Mutating a minibinder against a DUF4412 domain-containing protein

A phenylalanine on a helix, set beside strands rich in methionine, marks the binding site on this DUF4412 domain-containing protein from the Bacteroidota/Chlorobiota group. All structures and binding outcomes here come from computation, not measurement.

Target sequence: MKKLKLVVFALLFSLTFLSCSKQENPTDKPGAEDKTEESKTEISGEVKSFQVQYKITGGIMEGESTQIVQGSDFKSTVSFKVAGQSFETVTFSSGDSVYMMMDMGYAKQNVVMGLKEFKGESSDDPTKMDIAGLQEELKKHKKLGTETIIGKLCQIYDIGGGTLMSVYDDQIPLKIQNKEMTLVATAFEINPELPKDTFTPPADVVFKSVKSMIDIND

Starting binder, 68 residues: MSRSEVLELFFRQAREVRERIPDMTEEEKRALMRFFLISRGPGNPGSLSYLALSDEELRRLIEEFERR

Here is the predicted structure of the unmutated complex.
Amino acid sequence: MKKLKLVVFALLFSLTFLSCSKQENPTDKPGAEDKTEESKTEISGEVKSFQVQYKITGGIMEGESTQIVQGSDFKSTVSFKVAGQSFETVTFSSGDSVYMMMDMGYAKQNVVMGLKEFKGESSDDPTKMDIAGLQEELKKHKKLGTETIIGKLCQIYDIGGGTLMSVYDDQIPLKIQNKEMTLVATAFEINPELPKDTFTPPADVVFKSVKSMIDIND
Amino acid sequence: MSRSEVLELFFRQAREVRERIPDMTEEEKRALMRFFLISRGPGNPGSLSYLALSDEELRRLIEEFERR
Repeated sequence: MKKLKLVVFALLFSLTFLSCSKQENPTDKPGAEDKTEESKTEISGEVKSFQVQYKITGGIMEGESTQIVQGSDFKSTVSFKVAGQSFETVTFSSGDSVYMMMDMGYAKQNVVMGLKEFKGESSDDPTKMDIAGLQEELKKHKKLGTETIIGKLCQIYDIGGGTLMSVYDDQIPLKIQNKEMTLVATAFEINPELPKDTFTPPADVVFKSVKSMIDIND
Repeated sequence: MSRSEVLELFFRQAREVRERIPDMTEEEKRALMRFFLISRGPGNPGSLSYLALSDEELRRLIEEFERR
């Protein structure tokens, strides 16, 4: 078990500074009392999009996730193992639909559903799936103090159900934690250059409607 | 009913994983289900309601699904 004060972070908005690749700095600096606290206002431009790389740990699971938010679009790529089995999922929005590709090694499942159905009954406005929507929802939750993750000062929110979320600048979640697992950011980028087809379903994949897969009247 | 479709999809996906790992404990089943709920993007405000499910709420949903 590592006490984790060992995050060292050297990312700036300047492209000149983007040469920092490193993470796994093995011997991190564990004793770092966060001397280089970075202000919430360090972000110098409008955040139109962000990408976060997470490490997944805890309990029976280990893995990685890359999560992208751009406007009201999102894409989540998750790779994990449980009990020696590897699983990969890709979930993304495109127009009024959400596409999901799940690879279980022995089988693939490629499905599509409506964006409204994906959001559920409590979210009937597509524009609330963006950065401003997250900020608005976070205001409804209790603040529990702060912590530093990869050199960024984050506000900790109790979002209920035993789950905590640590958010940088009220815009970018850098940690999500409950008793079963933890997702912790290892890197992030604001306004990344994204491929034009980031939110485009692959043309060579056939997606089945979730409704056609599921007997709702079971 | 849109929330029901999403939960049904995730339960079916979790069932397929469970069929490959038949001896999962109750804690492992819950962790797997929370993982599928989180995989939709933790910074997405539509995910917050699923992230906030308590252990009891999730257990009840899993039991309800298993009775089908």

That phenylalanine is target F118. The binder's first helix lies along target M100, M102, V111 and V210, its second runs from target I60 and E180 to F118, and its third meets target E137 and I159. Each candidate mutates the best design so far, and mutations always refer to the binder.

R20→W, in the first helix, is predicted to be damaging. The arginine rests against target Y106, while the tryptophan candidate cannot be placed reliably on the target. A rigid ring may fit poorly beside this target loop. The starting design stays.

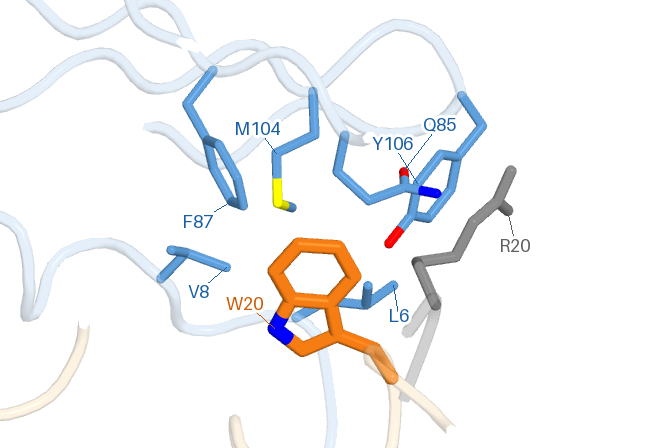
R20→W near target Q85, F87 and Y106, with the old side chain gray, the new one orange and target residues blue. Each close-up shows one of several predicted models, with close polar atoms joined by dashes; the discussion ignores those that don't recur across predictions.

F36→E, in the second helix, is a predicted loss. The phenylalanine lies against target M102, and with glutamate the binding mode becomes uncertain. The likely cost is trading a nonpolar contact for a charge that methionine cannot compensate.

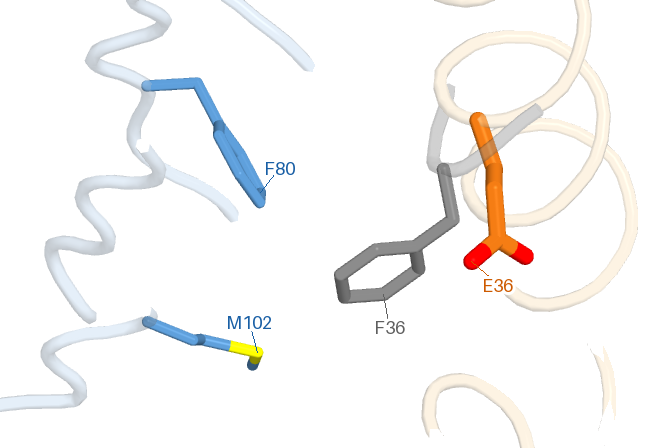
F36→E laid onto the earlier design's pose, beside target F80 and M102.

L9→I/E16→Y/A52→I is predicted to bind far worse. Originally L9 sits among target M100, V111, M113 and V210, E16 touches target M104, and A52 forms a backbone hydrogen bond with target G161. The candidate has no dependable pose, so the contacts cannot show which mutation is responsible.

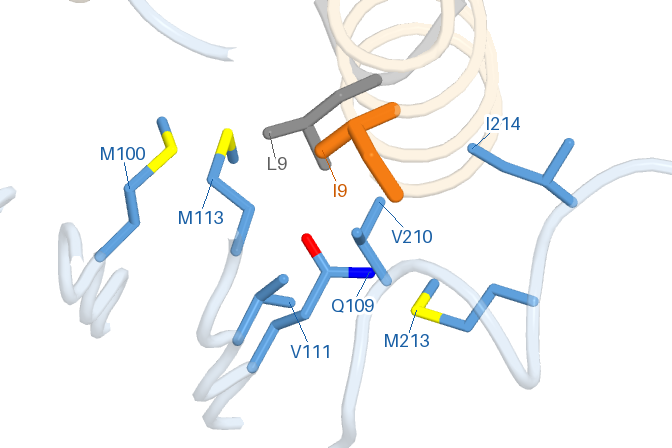
L9→I among target M100, V111, M113 and V210.

With E5→G/G41→I/A52→V, predicted affinity falls sharply. Beforehand E5 touches target E117 and I216, G41 grazes target Q67 and S76, and A52 meets target G160. No reliable complex emerges afterward. Glycine may weaken the first helix, and the branched side chains may crowd positions that held small ones.

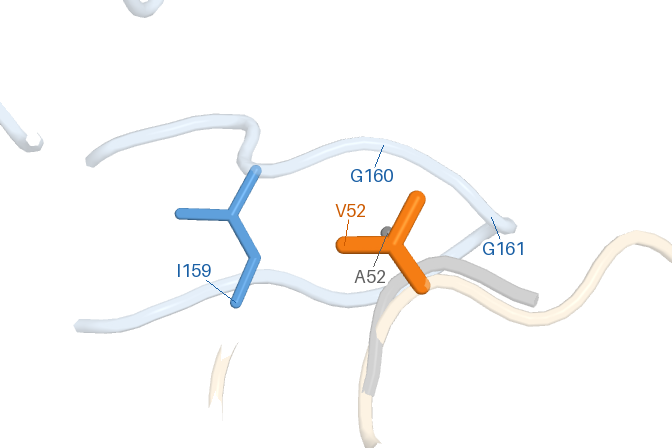
A52→V beside target I159, G160 and G161.

R12→H/E27→K/A52→I/D55→E is predicted to be deleterious. Position 12 moves from target I214 to M213, K27 only brushes target I60, and I52 adds contact with target I159. Position 55 loses its salt bridge to target K179, and binder P42 leaves target Y54. These losses may outweigh the added packing, though no single mutation can be blamed.

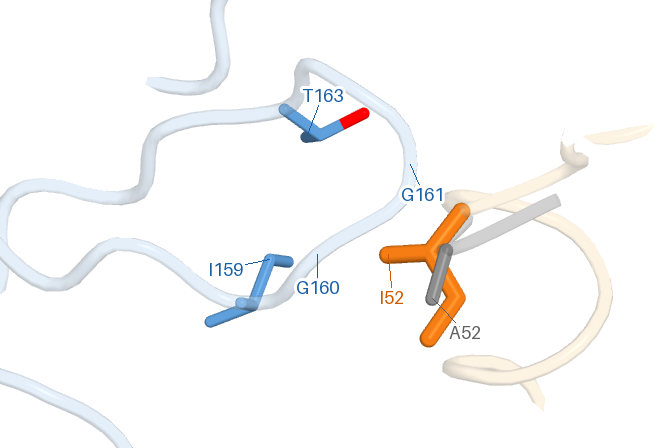
A52→I with target I159, G160, G161 and T163.

R34→L/S39→E/P45→Y/L51→T brings a large predicted loss. In the starting design, R34 pairs with target E180, the backbones of S39 and L51 hydrogen-bond to target S76 and T163 respectively, and P45 nestles against target M129, G133 and L134. The candidate's placement is unresolved, perhaps because so much of the interface changes at once.

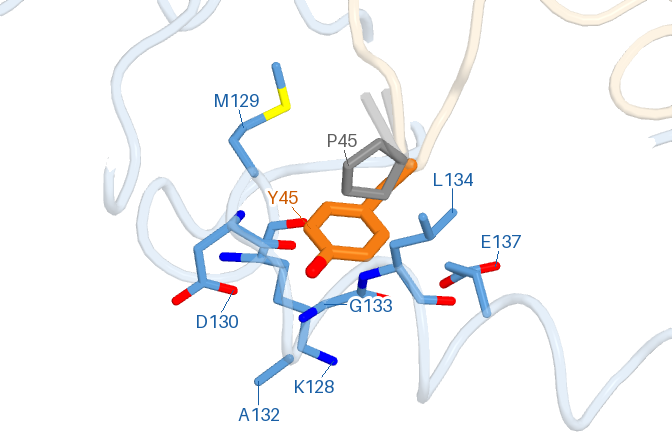
P45→Y laid onto the earlier design's pose, near target M129, G133, L134 and E137.

R30→N, in the second helix, is predicted to bind worse. The arginine sits near the like charge of target K179, and asparagine makes no lasting contact. Removing a repulsion might seem helpful, but the binder shifts, and its L9, E16 and I38 lose target M100, M104 and M181 respectively. The local contacts do not explain that shift.

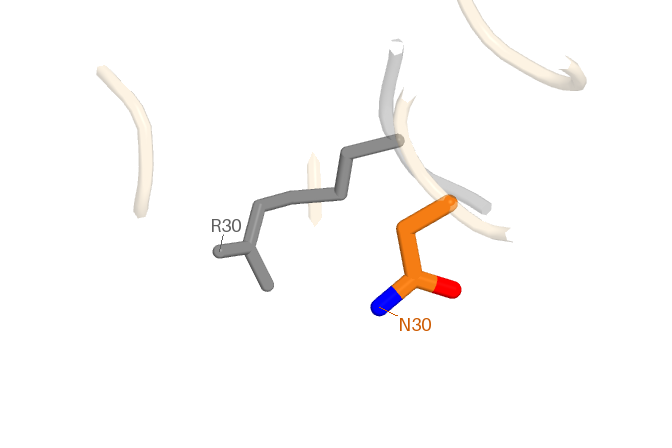
R30→N with the old binder laid onto the new pose and no target residue near enough to draw.

E5→I/L9→F/E27→R/L48→I is predicted to be advantageous. In a shifted pose, I5 touches target E117, V210 and K211 without glutamate's repulsion from E117. F9 keeps target V111 and V210 and trades M100 and M113 for M102. R27 reaches target I60, and I48 adds target I159. Better nonpolar packing is a plausible cause, since aromatic rings sit well against methionine and valine, but the credit cannot be divided. All four mutations are carried forward.

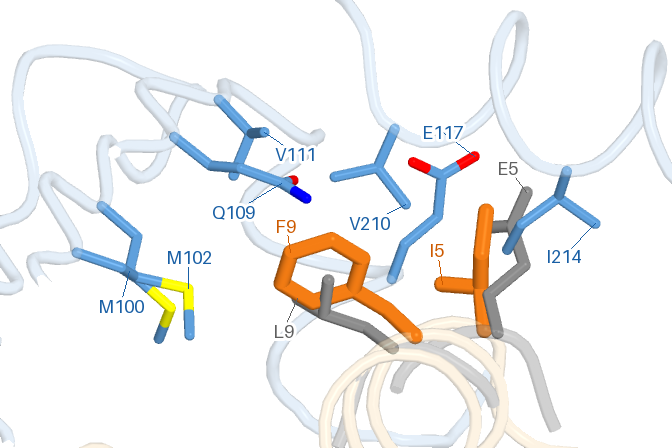
L9→F and E5→I with target M102, V111, E117 and V210.

Predicted affinity falls with I5→E/I38→M/N44→I/I62→F. The restored E5 forms a salt bridge with target K211 but gives up isoleucine's packing. M38 keeps target M181 and L183 and loses V78, I44 adds target F74, and position 62 stays off the interface. The pose moves, separating binder V6 from target F118 and binder F36 from target M102. The new salt bridge apparently does not repay the lost packing.

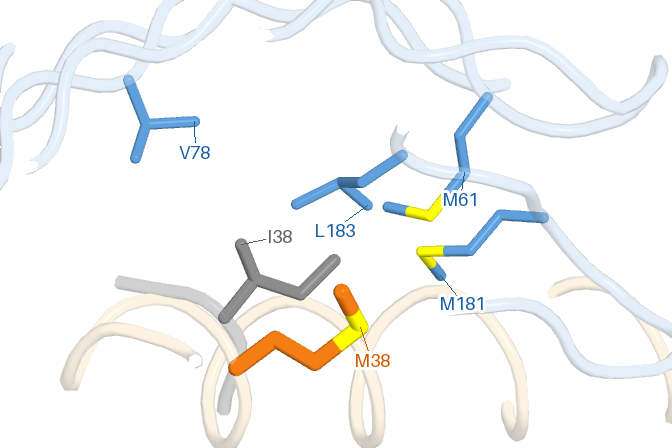
I38→M near target M61, V78, M181 and L183.

R40→L, at the end of the second helix, gives a large predicted gain. Arginine touches target F118 and K119 and hydrogen-bonds to the F118 backbone. Leucine keeps only the packing against F118, while binder Y50 takes over the bond to that backbone. This suggests that the ring is better served by a compact nonpolar neighbor, which avoids the cost of drawing a charge out of water. L40 is kept.

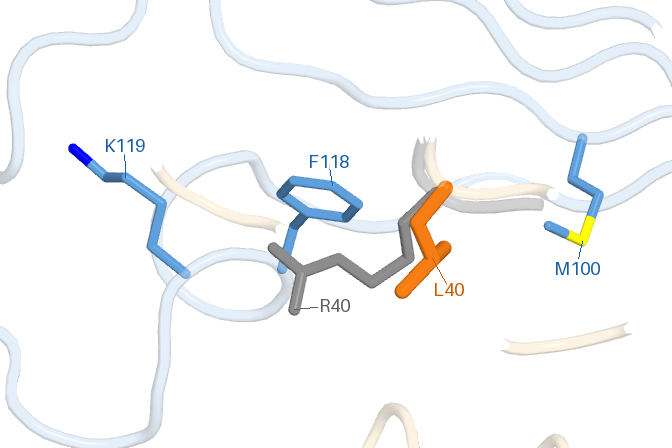
R40→L beside target M100, F118 and K119.

F9→Y/R20→H/R34→E/S39→E is predicted to be strongly damaging. Y9 retains its packing and adds a hydrogen bond to target Q109, and H20 still meets target Y106. In the second helix, however, E34 leaves target M61, and E39 lies against target V78 without serine's backbone bonds to target S76 and T91. The pose shifts, and binder R30 loses the salt bridge it now makes with target E180. The new acids are the likelier culprits, though neither is tested alone.

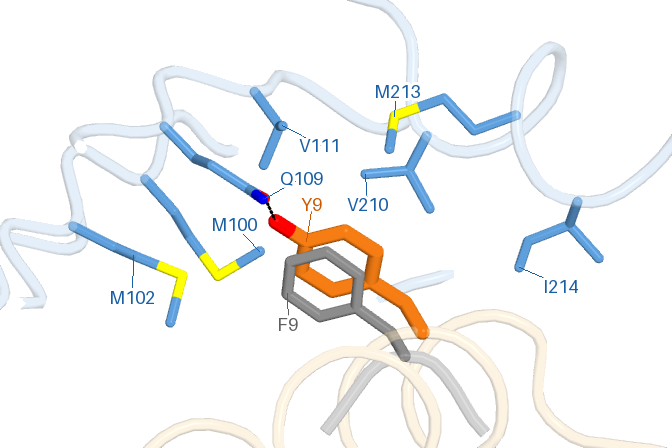
F9→Y among target M100, M102, Q109, V111 and V210.

A31→V/R34→E/L53→M is predicted to bind much worse. V31 adds target F80, V82 and E180 to alanine's contacts, E34 exchanges target M61 for a hydrogen bond to target N178, and position 53 remains peripheral. As the binder moves, its R30 loses target E180 and its Y50 loses target F118. Valine may wedge the helix out of place, or glutamate may be unwelcome near the acidic target E180.

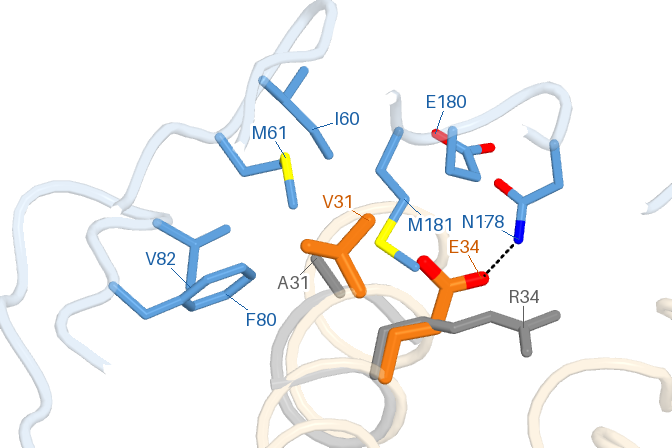
A31→V and R34→E with target I60, M61, F80, N178 and E180.

For F9→M/Q13→I/V17→F/I48→R, the predicted loss is large. M9 leaves target M102 and V111 for neighboring residues, I13 cannot keep glutamine's hydrogen bond to target Q109, and F17 loses valine's hold on target F87 and Y106. R48 retains target E137 but not L134 or I159. The shifted pose suggests a poorer fit for both the first and third helices.

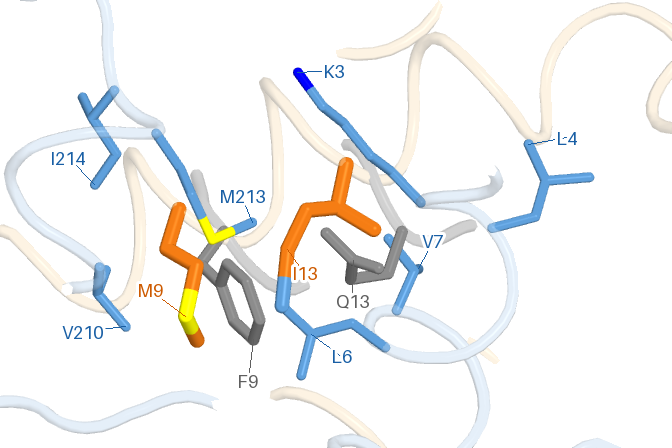
F9→M and Q13→I near target V7, V210, M213 and I214.

R3→Q/Q13→R/L40→K/Y50→F is predicted to be highly deleterious. Position 3 has little contact either way, and R13 preserves the bond to target Q109. K40 hydrogen-bonds to the backbone of target F118, as arginine did, while F50 lacks the hydroxyl to do so. The result fits a penalty for charge at position 40, although the other mutations may contribute.

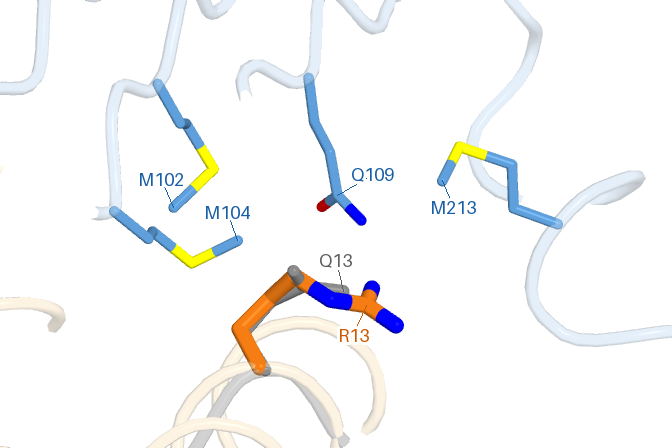
Q13→R beside target M102, M104, Q109 and M213.

V17→I/R27→E/F36→P/L51→M lowers predicted affinity. I17 still touches target F87 and Y106 but loses a backbone bond to the latter, and M51 adds target I176. E27 forfeits arginine's salt bridge to target E180, and P36 abandons target M102 and M104. Proline may also distort the second helix, consistent with the rearranged contacts of binder F35 next to it.

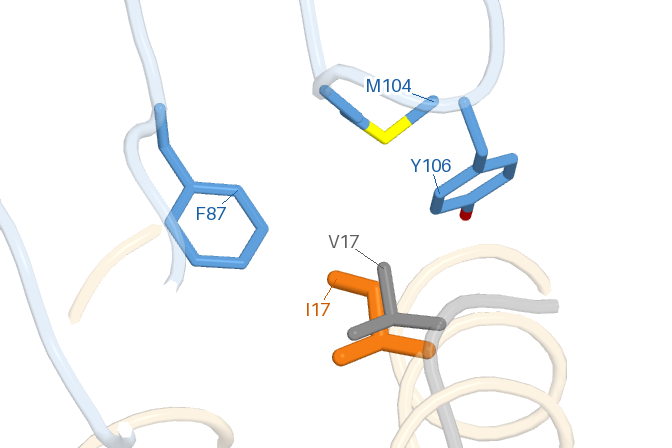
V17→I with target F87, M104 and Y106.

S2→K/P42→V/S49→P is predicted to be beneficial. K2 has no stable partner. V42 keeps proline's contacts with target Y54, Q67 and I176 and adds a backbone hydrogen bond to Q67, possibly through the amide hydrogen that proline lacks. P49 reaches target T127, where serine had no lasting contact. Either new interaction could account for the gain, and all three mutations are carried forward.

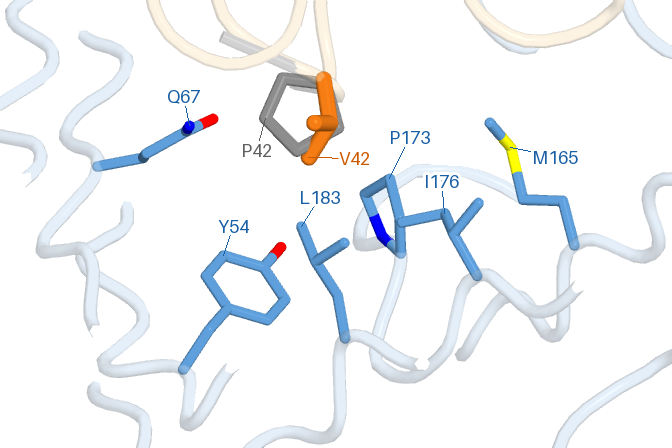
P42→V among target Y54, Q67, I176 and L183.

With Q13→E/V42→L/N44→Y/I48→A, predicted affinity drops steeply. E13 trades target M102 for a hydrogen bond to target Q109, and L42 keeps valine's contacts while adding target L183. Y44 leaves target M129 and I131 for V69, and A48 scarcely reaches target E137 and I159. Lost packing in and just before the third helix is a reasonable but unproven explanation.

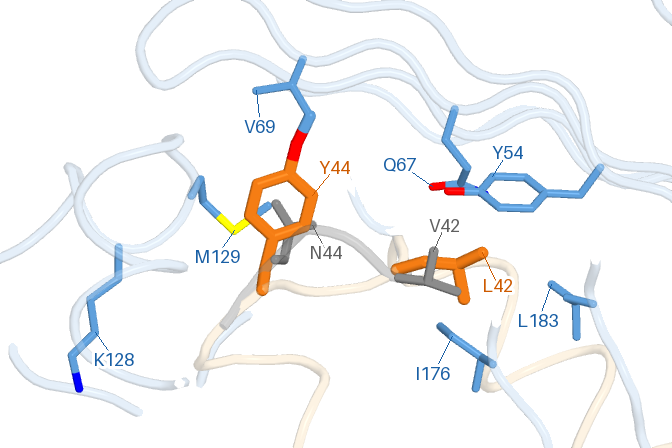
V42→L and N44→Y near target Y54, Q67, V69, M129 and L183.

The best design overall carries S2→K/E5→I/L9→F/E27→R/R40→L/P42→V/L48→I/S49→P. It is predicted to bind far better than the starting design, and its interface is modelled with confidence.

Final sequence: MKRSIVLEFFFRQAREVRERIPDMTEREKRALMRFFLISLGVGNPGSIPYLALSDEELRRLIEEFERR

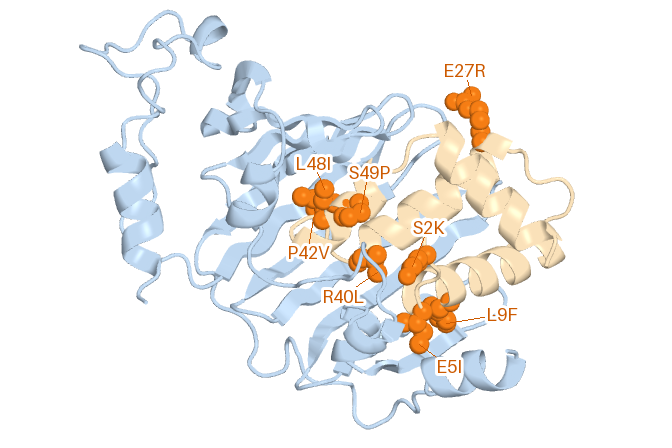
The whole final complex, with the target pale blue, the binder pale orange and side chains that differ from the start as orange spheres.

The predictions favor a broad nonpolar binder face with charges at its edge. The clearest evidence comes from single mutations: leucine over arginine at position 40 against target F118, phenylalanine over glutamate at 36 against target M102, and arginine over tryptophan at 20 and over asparagine at 30. Grouped mutations give weaker support to binder I5 and F9 near target V210, V42 against target Y54 and Q67, and I48 against target I159. In the final model, binder F35 and I38 also cover target I56, the S39 backbone bonds to target S76 and T91, and R27 and R30 pair with target E180.

The predictions argue against glutamate at binder position 36 and positive charge at 40. More tentatively, because these changes never appear alone, they disfavor acids at 34 and 39, proline at 36, alanine or arginine at 48, and branched side chains in place of A52. Extra contacts or a new hydrogen bond are not enough for a predicted gain when established packing is lost elsewhere.